# Reading a minibinder's interface with a Solanaceae DA1-like protein

The starting design is a three-helix, 66-residue minibinder lying against Protein DA1-like from Solanaceae, possibly a single domain of it.

Target: MVFVSRIALGATLAHELMHAWMRVQGYPGLSLPIEEGLSQVMAHKWLEWQSFAGDDYMKGTSDKVQFLRNLKEFLKYGIEKRHSEAYGHGFREVKWAVERYGLRYTLEHIARTRKLPE

Starting design: VNEELAAIVAAVRSGKGSKKSRKRRIRALYRFAMRVFDDGDDDDSKRLKRRFEEMFELLLEFDEFQ

Modelled complex:
């Protein structure tokens, strides 16, 4: 429970860190889809950055490493397949922008314009 | 997960107060995260911690935090 809790909690903390950053920047009035979408993208990126099993694919993989990989993918899948109009759509649009322009440019553009880059 | 986190998140999301106060709240969230990751002694917990530190460092580059 403790380590599994840390992975899931870490994704939540990354999500909330993004909200906190937006509050420091002083961008009240960001649309709900952009704000929550960006926060979900940060959680998703944090999960993607975990390299538990990718580093060991040429070696025998322990049961622990396989479990952690599966948990990571399960959490990412939950974010990817959320279907709410406000949060699911927002996540996918922000993720698309991040894939096209990179995270830094996308964050800067949103900070400047309150909108996603085209 | 716990009442401490809920209180930190509520304070962060309120958006109220000076920029200095809001910066203090983001640091409180960060310290909470570090405690969560430091509670584990294993390499995987240390890896989670490092990735979270990197994410925070990325946000600091936008300099409005300073």
């Amino acid at each position: 429970m403790v380590f599994v809790s840390r992975i899931a909690l870490g994704a939540t903390l990354a999500h909330e860190l993004m909200h906190a950053w937006m509050r420091v920047q002083g961008y009240p009035g960001l649309s709900l889809p952009i704000e929550e979408g960006l926060s979900q993208v940060m959680a998703h990126k944090w999960l993607e950055w975990q390299s538990f099993a990718g580093d060991d694919y040429m070696k025998g993989t322990s049961d622990k490493v396989q479990f952690l990989r599966n948990l990571k993918e399960f959490l990412k899948y939950g974010i990817e397949k959320r279907h709410s109009e406000a949060y699911g759509h927002g996540f996918r649009e922000v993720k698309w922008a991040v894939e096209r322009y990179g995270l830094r440019y996308t964050l800067e553009h949103i900070a400047r314009t309150r909108k996603l880059p085209e | 997960v716990n009442e401490e986190l809920a209180a930190i998140v509520a304070a962060v999301r309120s958006g109220k107060g000076s920029k200095k106060s809001r910066k203090r709240r983001i640091r409180a969230l960060y310290r909470f995260a570090m405690r969560v990751f430091d509670d584990g002694d294993d390499d995987d917990s240390k890896r989670l911690k490092r990735r979270f530190e990197e994410m925070f460092e990325l946000l600091l580059e936008f300099d409005e935090f300073q």

Binder helix 1 meets target E16, H19 and A20. Helix 2 runs from target V24 to R6, while helix 3 covers target L17, W21 and W46. Every structure, gain, loss and tie here is a computational estimate, not a measurement. Each mutant is compared with the template, the best design so far.

## L29N

Q: Is L29N predicted to make a better or a worse binder?

A: A far worse one. Binder L29, in helix 2, rests against target E16 and L17. The mutant yields no reliable pose, so we can only infer that a polar amide suits this greasy spot poorly.

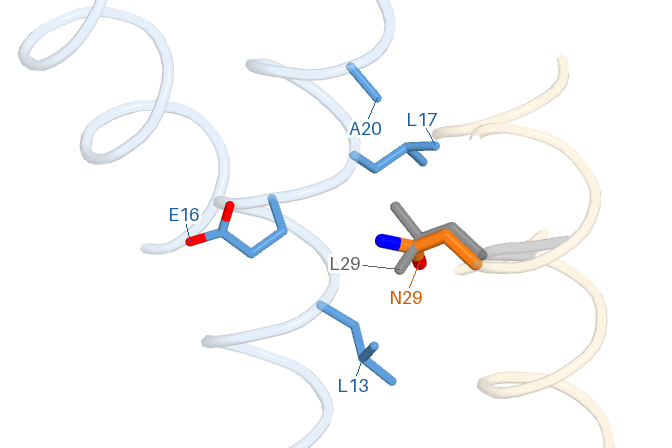
L29N near target L13, E16, L17 and A20, with the old side chain gray, the new orange and target residues blue. Throughout, dashed lines are the polar contacts of just the one model drawn; the text goes by what most predictions agree on, which may be fewer bonds.

## V12I+D44E+F56Y

Q: Does the model favour or disfavour complex formation after V12I+D44E+F56Y?

A: It favours it, and this becomes the template. In helix 1, the larger I12 keeps target A20 and adds H19. In helix 3, the longer E44 moves its salt bridge from target K64 to K72 and reaches L68, while Y56 retains target L17. Extra reach may help, but no mutation can be credited alone.

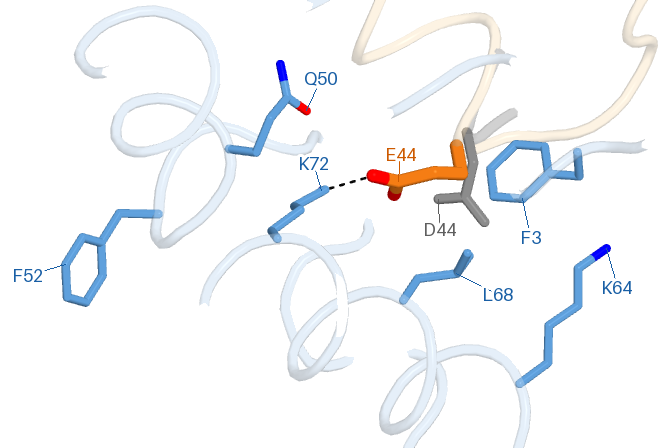
D44E with target F3, K64, L68 and K72.

## L29F

Q: Which is predicted to bind more tightly, L29F or the template?

A: The template. F29 keeps target E16 and L17 and adds L13, but binder I12 loses target H19, and binder S45 its hydrogen bond to target R6. With asparagine also losing, the position probably needs leucine's shape as well as its hydrophobicity.

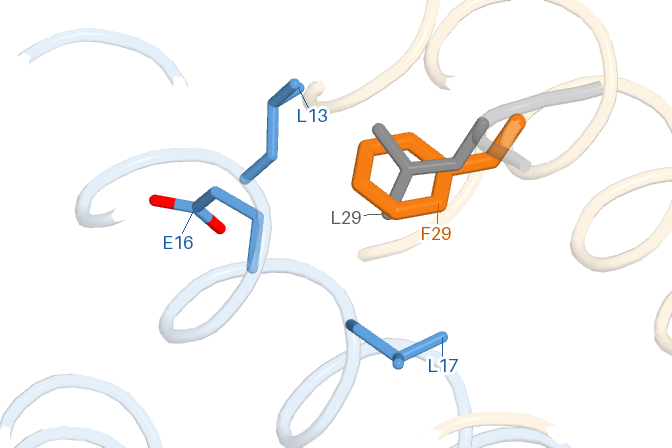
L29F with target L13, E16 and L17.

## R22G+F62Y

Q: Is R22G+F62Y expected to bind more strongly or more weakly?

A: Much more weakly. In helix 2, glycine gives up R22's hydrogen bond to the backbone of target R23 and may loosen the helix. In helix 3, Y62 trades target W21 and L107 for R104. Either mutation could be responsible.

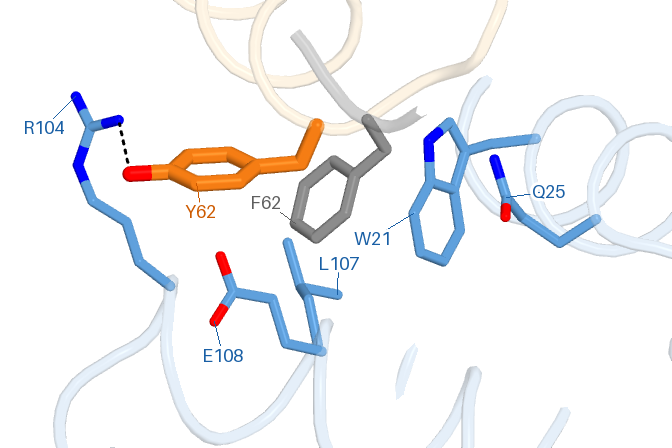
F62Y with target W21, R104, L107 and E108.

## L48M

Q: What's the predicted binding outcome of L48M?

A: An improvement, which we carry forward. This helix 3 position keeps target I7 and W46 and exchanges target F3 for R6 and F52. Flexible, unbranched methionine plausibly fits this largely nonpolar pocket better.

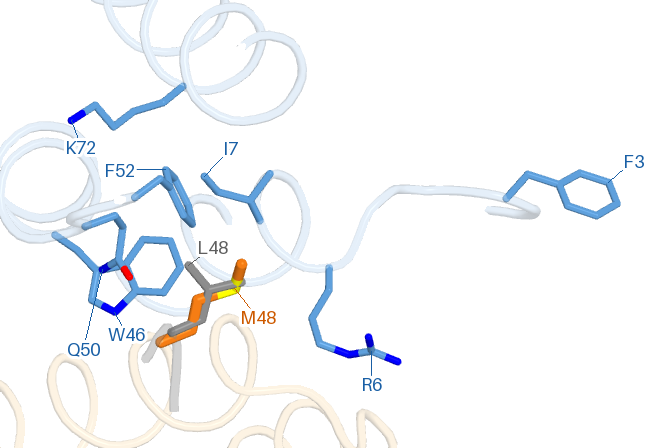
L48M with target F3, R6, I7, W46 and F52.

## S45D+L59N+E61D

Q: What is the computed net effect of S45D+L59N+E61D on binding?

A: A net loss. Along helix 3, D45 turns a hydrogen bond with target R6 into a salt bridge, and D61 keeps the bridge to target R104. N59, however, loses target M18 and puts an amide against hydrophobic L17 and W21, a plausible but unisolated cost.

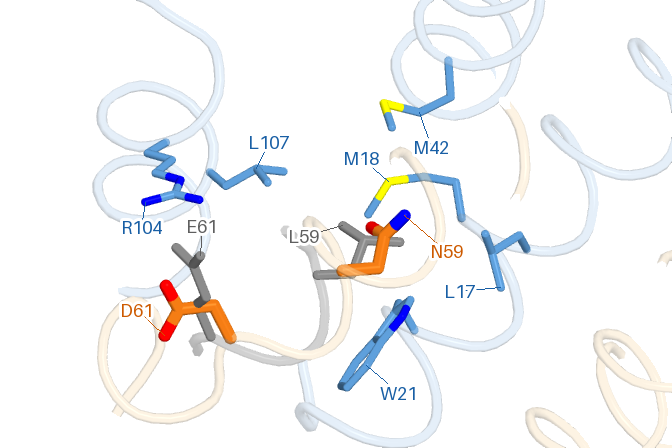
L59N and E61D with target L17, M18, W21 and R104.

## R13P+K23Y+M48Y

Q: Should we expect a better or a worse binder from R13P+K23Y+M48Y?

A: A worse one. P13 removes the salt bridge to target E16 and may distort helix 1. Y23, in helix 2, lets go of target V24, while Y48 keeps methionine's partners and adds target Q50. The blame cannot be divided.

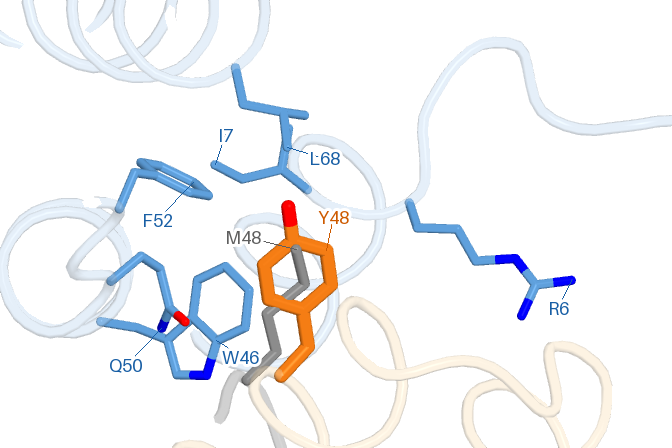
M48Y with target R6, I7, W46, Q50 and F52.

## R47K

Q: Is complex formation predicted to be favoured or disfavoured by R47K?

A: Neither, so the template stays. Both side chains only graze target Q50 and S51 from helix 3, and swapping one positive charge for another at the rim presumably matters little.

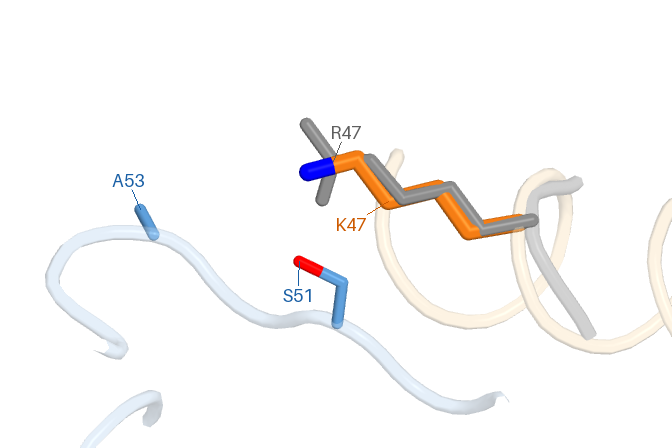
R47K with target S51 and A53.

## R25I+F62L

Q: Which binds more tightly in the model, R25I+F62L or the template?

A: They look equivalent. Binder position 25, in helix 2, has no lasting target contact either way. L62 loses target W21 but keeps L107 and E108, which may be enough.

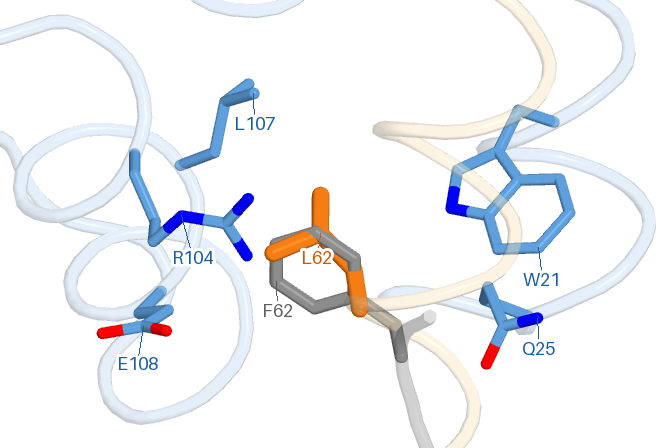
F62L with target W21, L107 and E108.

## V9L+F52T

Q: Is V9L+F52T a stronger or a weaker predicted binder?

A: A far weaker one. In helix 1, L9 meets target E16 just as valine does. Binder F52, in helix 3, covers target L13, A14, L17 and W46, whereas T52 offers only a hydrogen bond to W46. Lost nonpolar packing is the likelier cause.

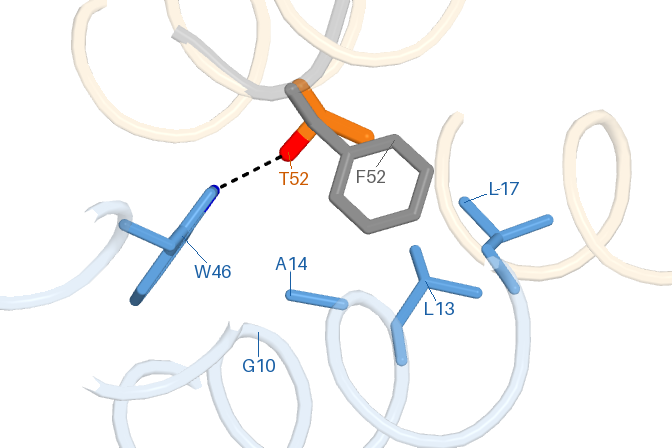
F52T with target L13, A14, L17 and W46.

## R13Q+E44R+F52L

Q: What binding outcome is computed for R13Q+E44R+F52L?

A: A large reduction. Neutral Q13 replaces the salt bridge to target E16 with a hydrogen bond. R44 reverses a charge yet still touches target F52 and L68. Binder L52 retains only target W46, suggesting that leucine cannot fill in for the ring, though all three mutations may contribute.

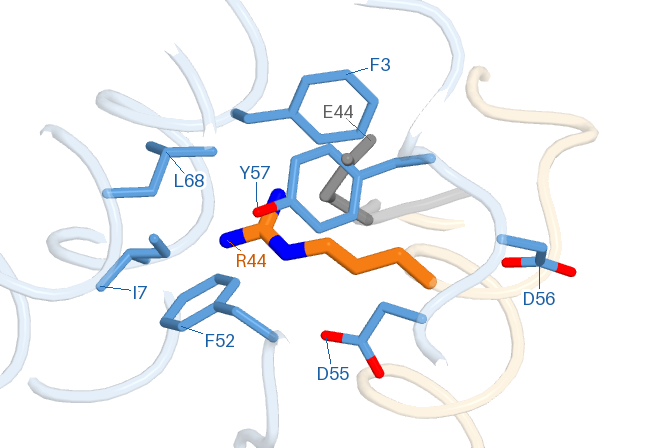
E44R with target F52 and L68.

## R22H+F52T

Q: What net effect on binding is predicted for R22H+F52T?

A: A net loss. The shorter H22 touches target R23 but misses its backbone hydrogen bond. T52 reaches target L13 and W46 while abandoning A14 and L17. Both mutations thin the interface, and either may matter.

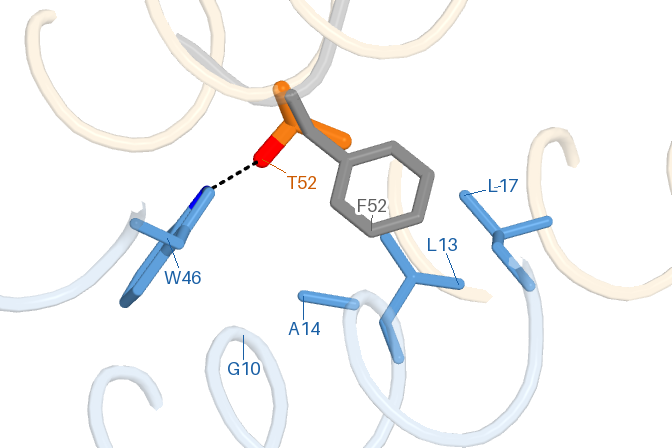
F52T with target L13, A14, L17 and W46.

## G15I

Q: Does G15I give a better or a worse binder in the model?

A: A worse one. G15, in the loop after helix 1, only brushes target R23, and I15 holds no contact. That hardly explains the loss; perhaps the turn needs glycine's backbone freedom.

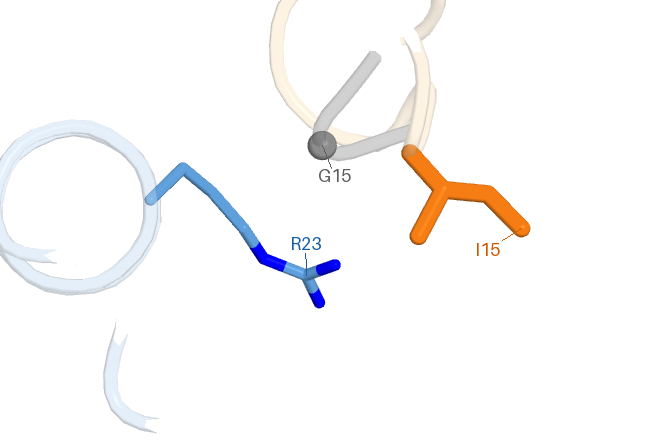
G15I near target R23.

## S18K+F62L

Q: Is S18K+F62L expected to favour or disfavour complex formation?

A: Neither. Binder loop position 18 stays clear of the target with either side chain, and L62 here keeps phenylalanine's partners, target W21, L107 and E108.

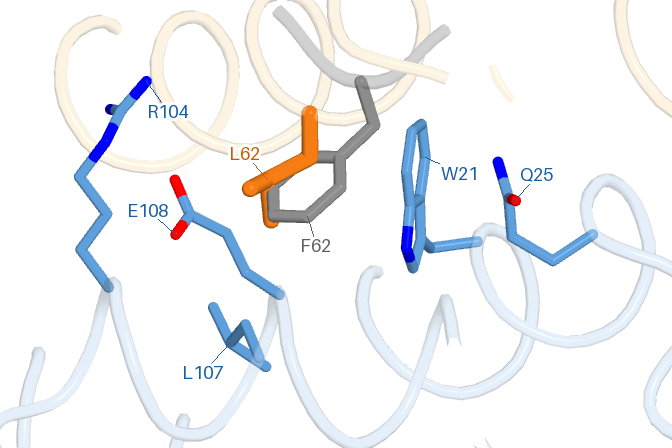
F62L with target W21, L107 and E108.

## F62L

Q: Which is computed to bind more tightly, F62L alone or the template?

A: Again they look equivalent, and the template stays. L62 preserves contact with target W21, L107 and E108. This single mutation suggests that the position does not need an aromatic ring.

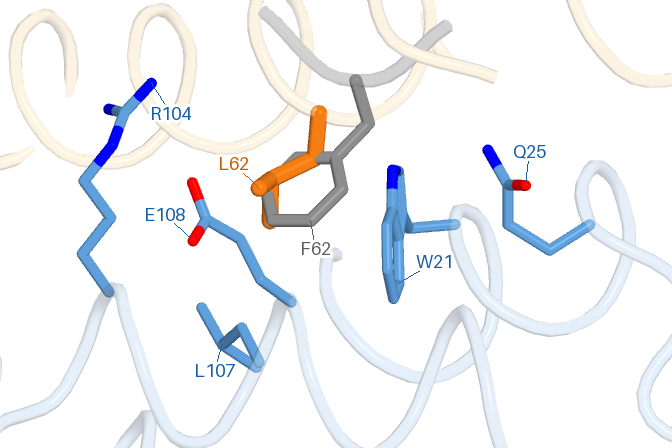
F62L with target W21, L107 and E108.

## I26N+D63A

Q: Is I26N+D63A predicted to be a stronger or a weaker binder?

A: A stronger one, and it becomes the template. In helix 2, N26 keeps target A20, leaves L17 and W21, and gains V24. In helix 3, D63 has no lasting contact, whereas A63 lies against target W21. Binder R13 also gains a salt bridge to target E36. Removing a charge beside tryptophan may help, but the mutations are not tested separately.

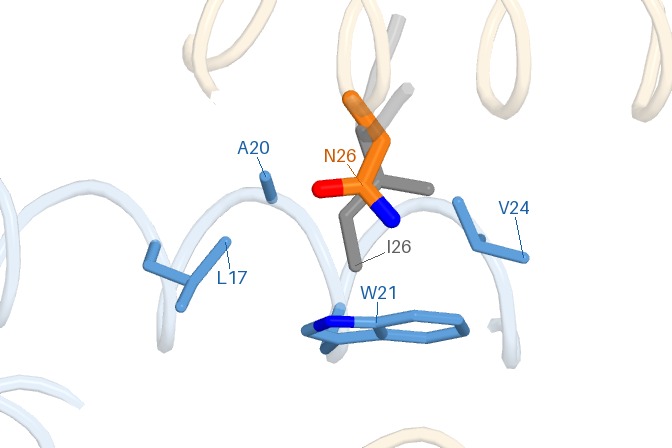
I26N with target L17, A20, W21 and V24.

## The best design

The overall best carries V12I+I26N+D44E+L48M+F56Y+D63A. It is predicted to bind far better than the start, with a confidently modelled interface.

Final design: VNEELAAIVAAIRSGKGSKKSRKRRNRALYRFAMRVFDDGDDDESKRMKRRFEEMYELLLEFAEFQ

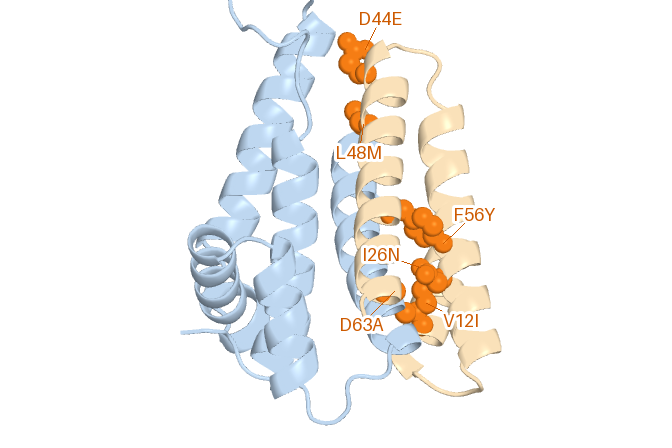
The final complex, with the target pale blue, the binder pale orange and side chains differing from the start as orange spheres.

## What this target wants

The predictions favour hydrophobic cover over target L13, L17, W21 and W46, supplied by binder L29, F52, M55 and L59. Single mutations support leucine at binder position 29, methionine over leucine at 48, and glycine over isoleucine at 15. Position 62 accepts phenylalanine or leucine.

Around this core, the favoured design keeps polar anchors: binder R13 to target E16 and E36, binder R22 to the backbone of target R23, and binder D39 and S45 to target R6. Binder I12, N26, E44, Y56 and A63 are supported only in their groups, while positions 18, 25 and 47 appear tolerant.

The predictions argue against a polar or bulkier residue at binder position 29. Less certainly, since the evidence comes from combined mutations, they also disfavour shrinking binder F52, making L59 polar, or replacing R13 or R22.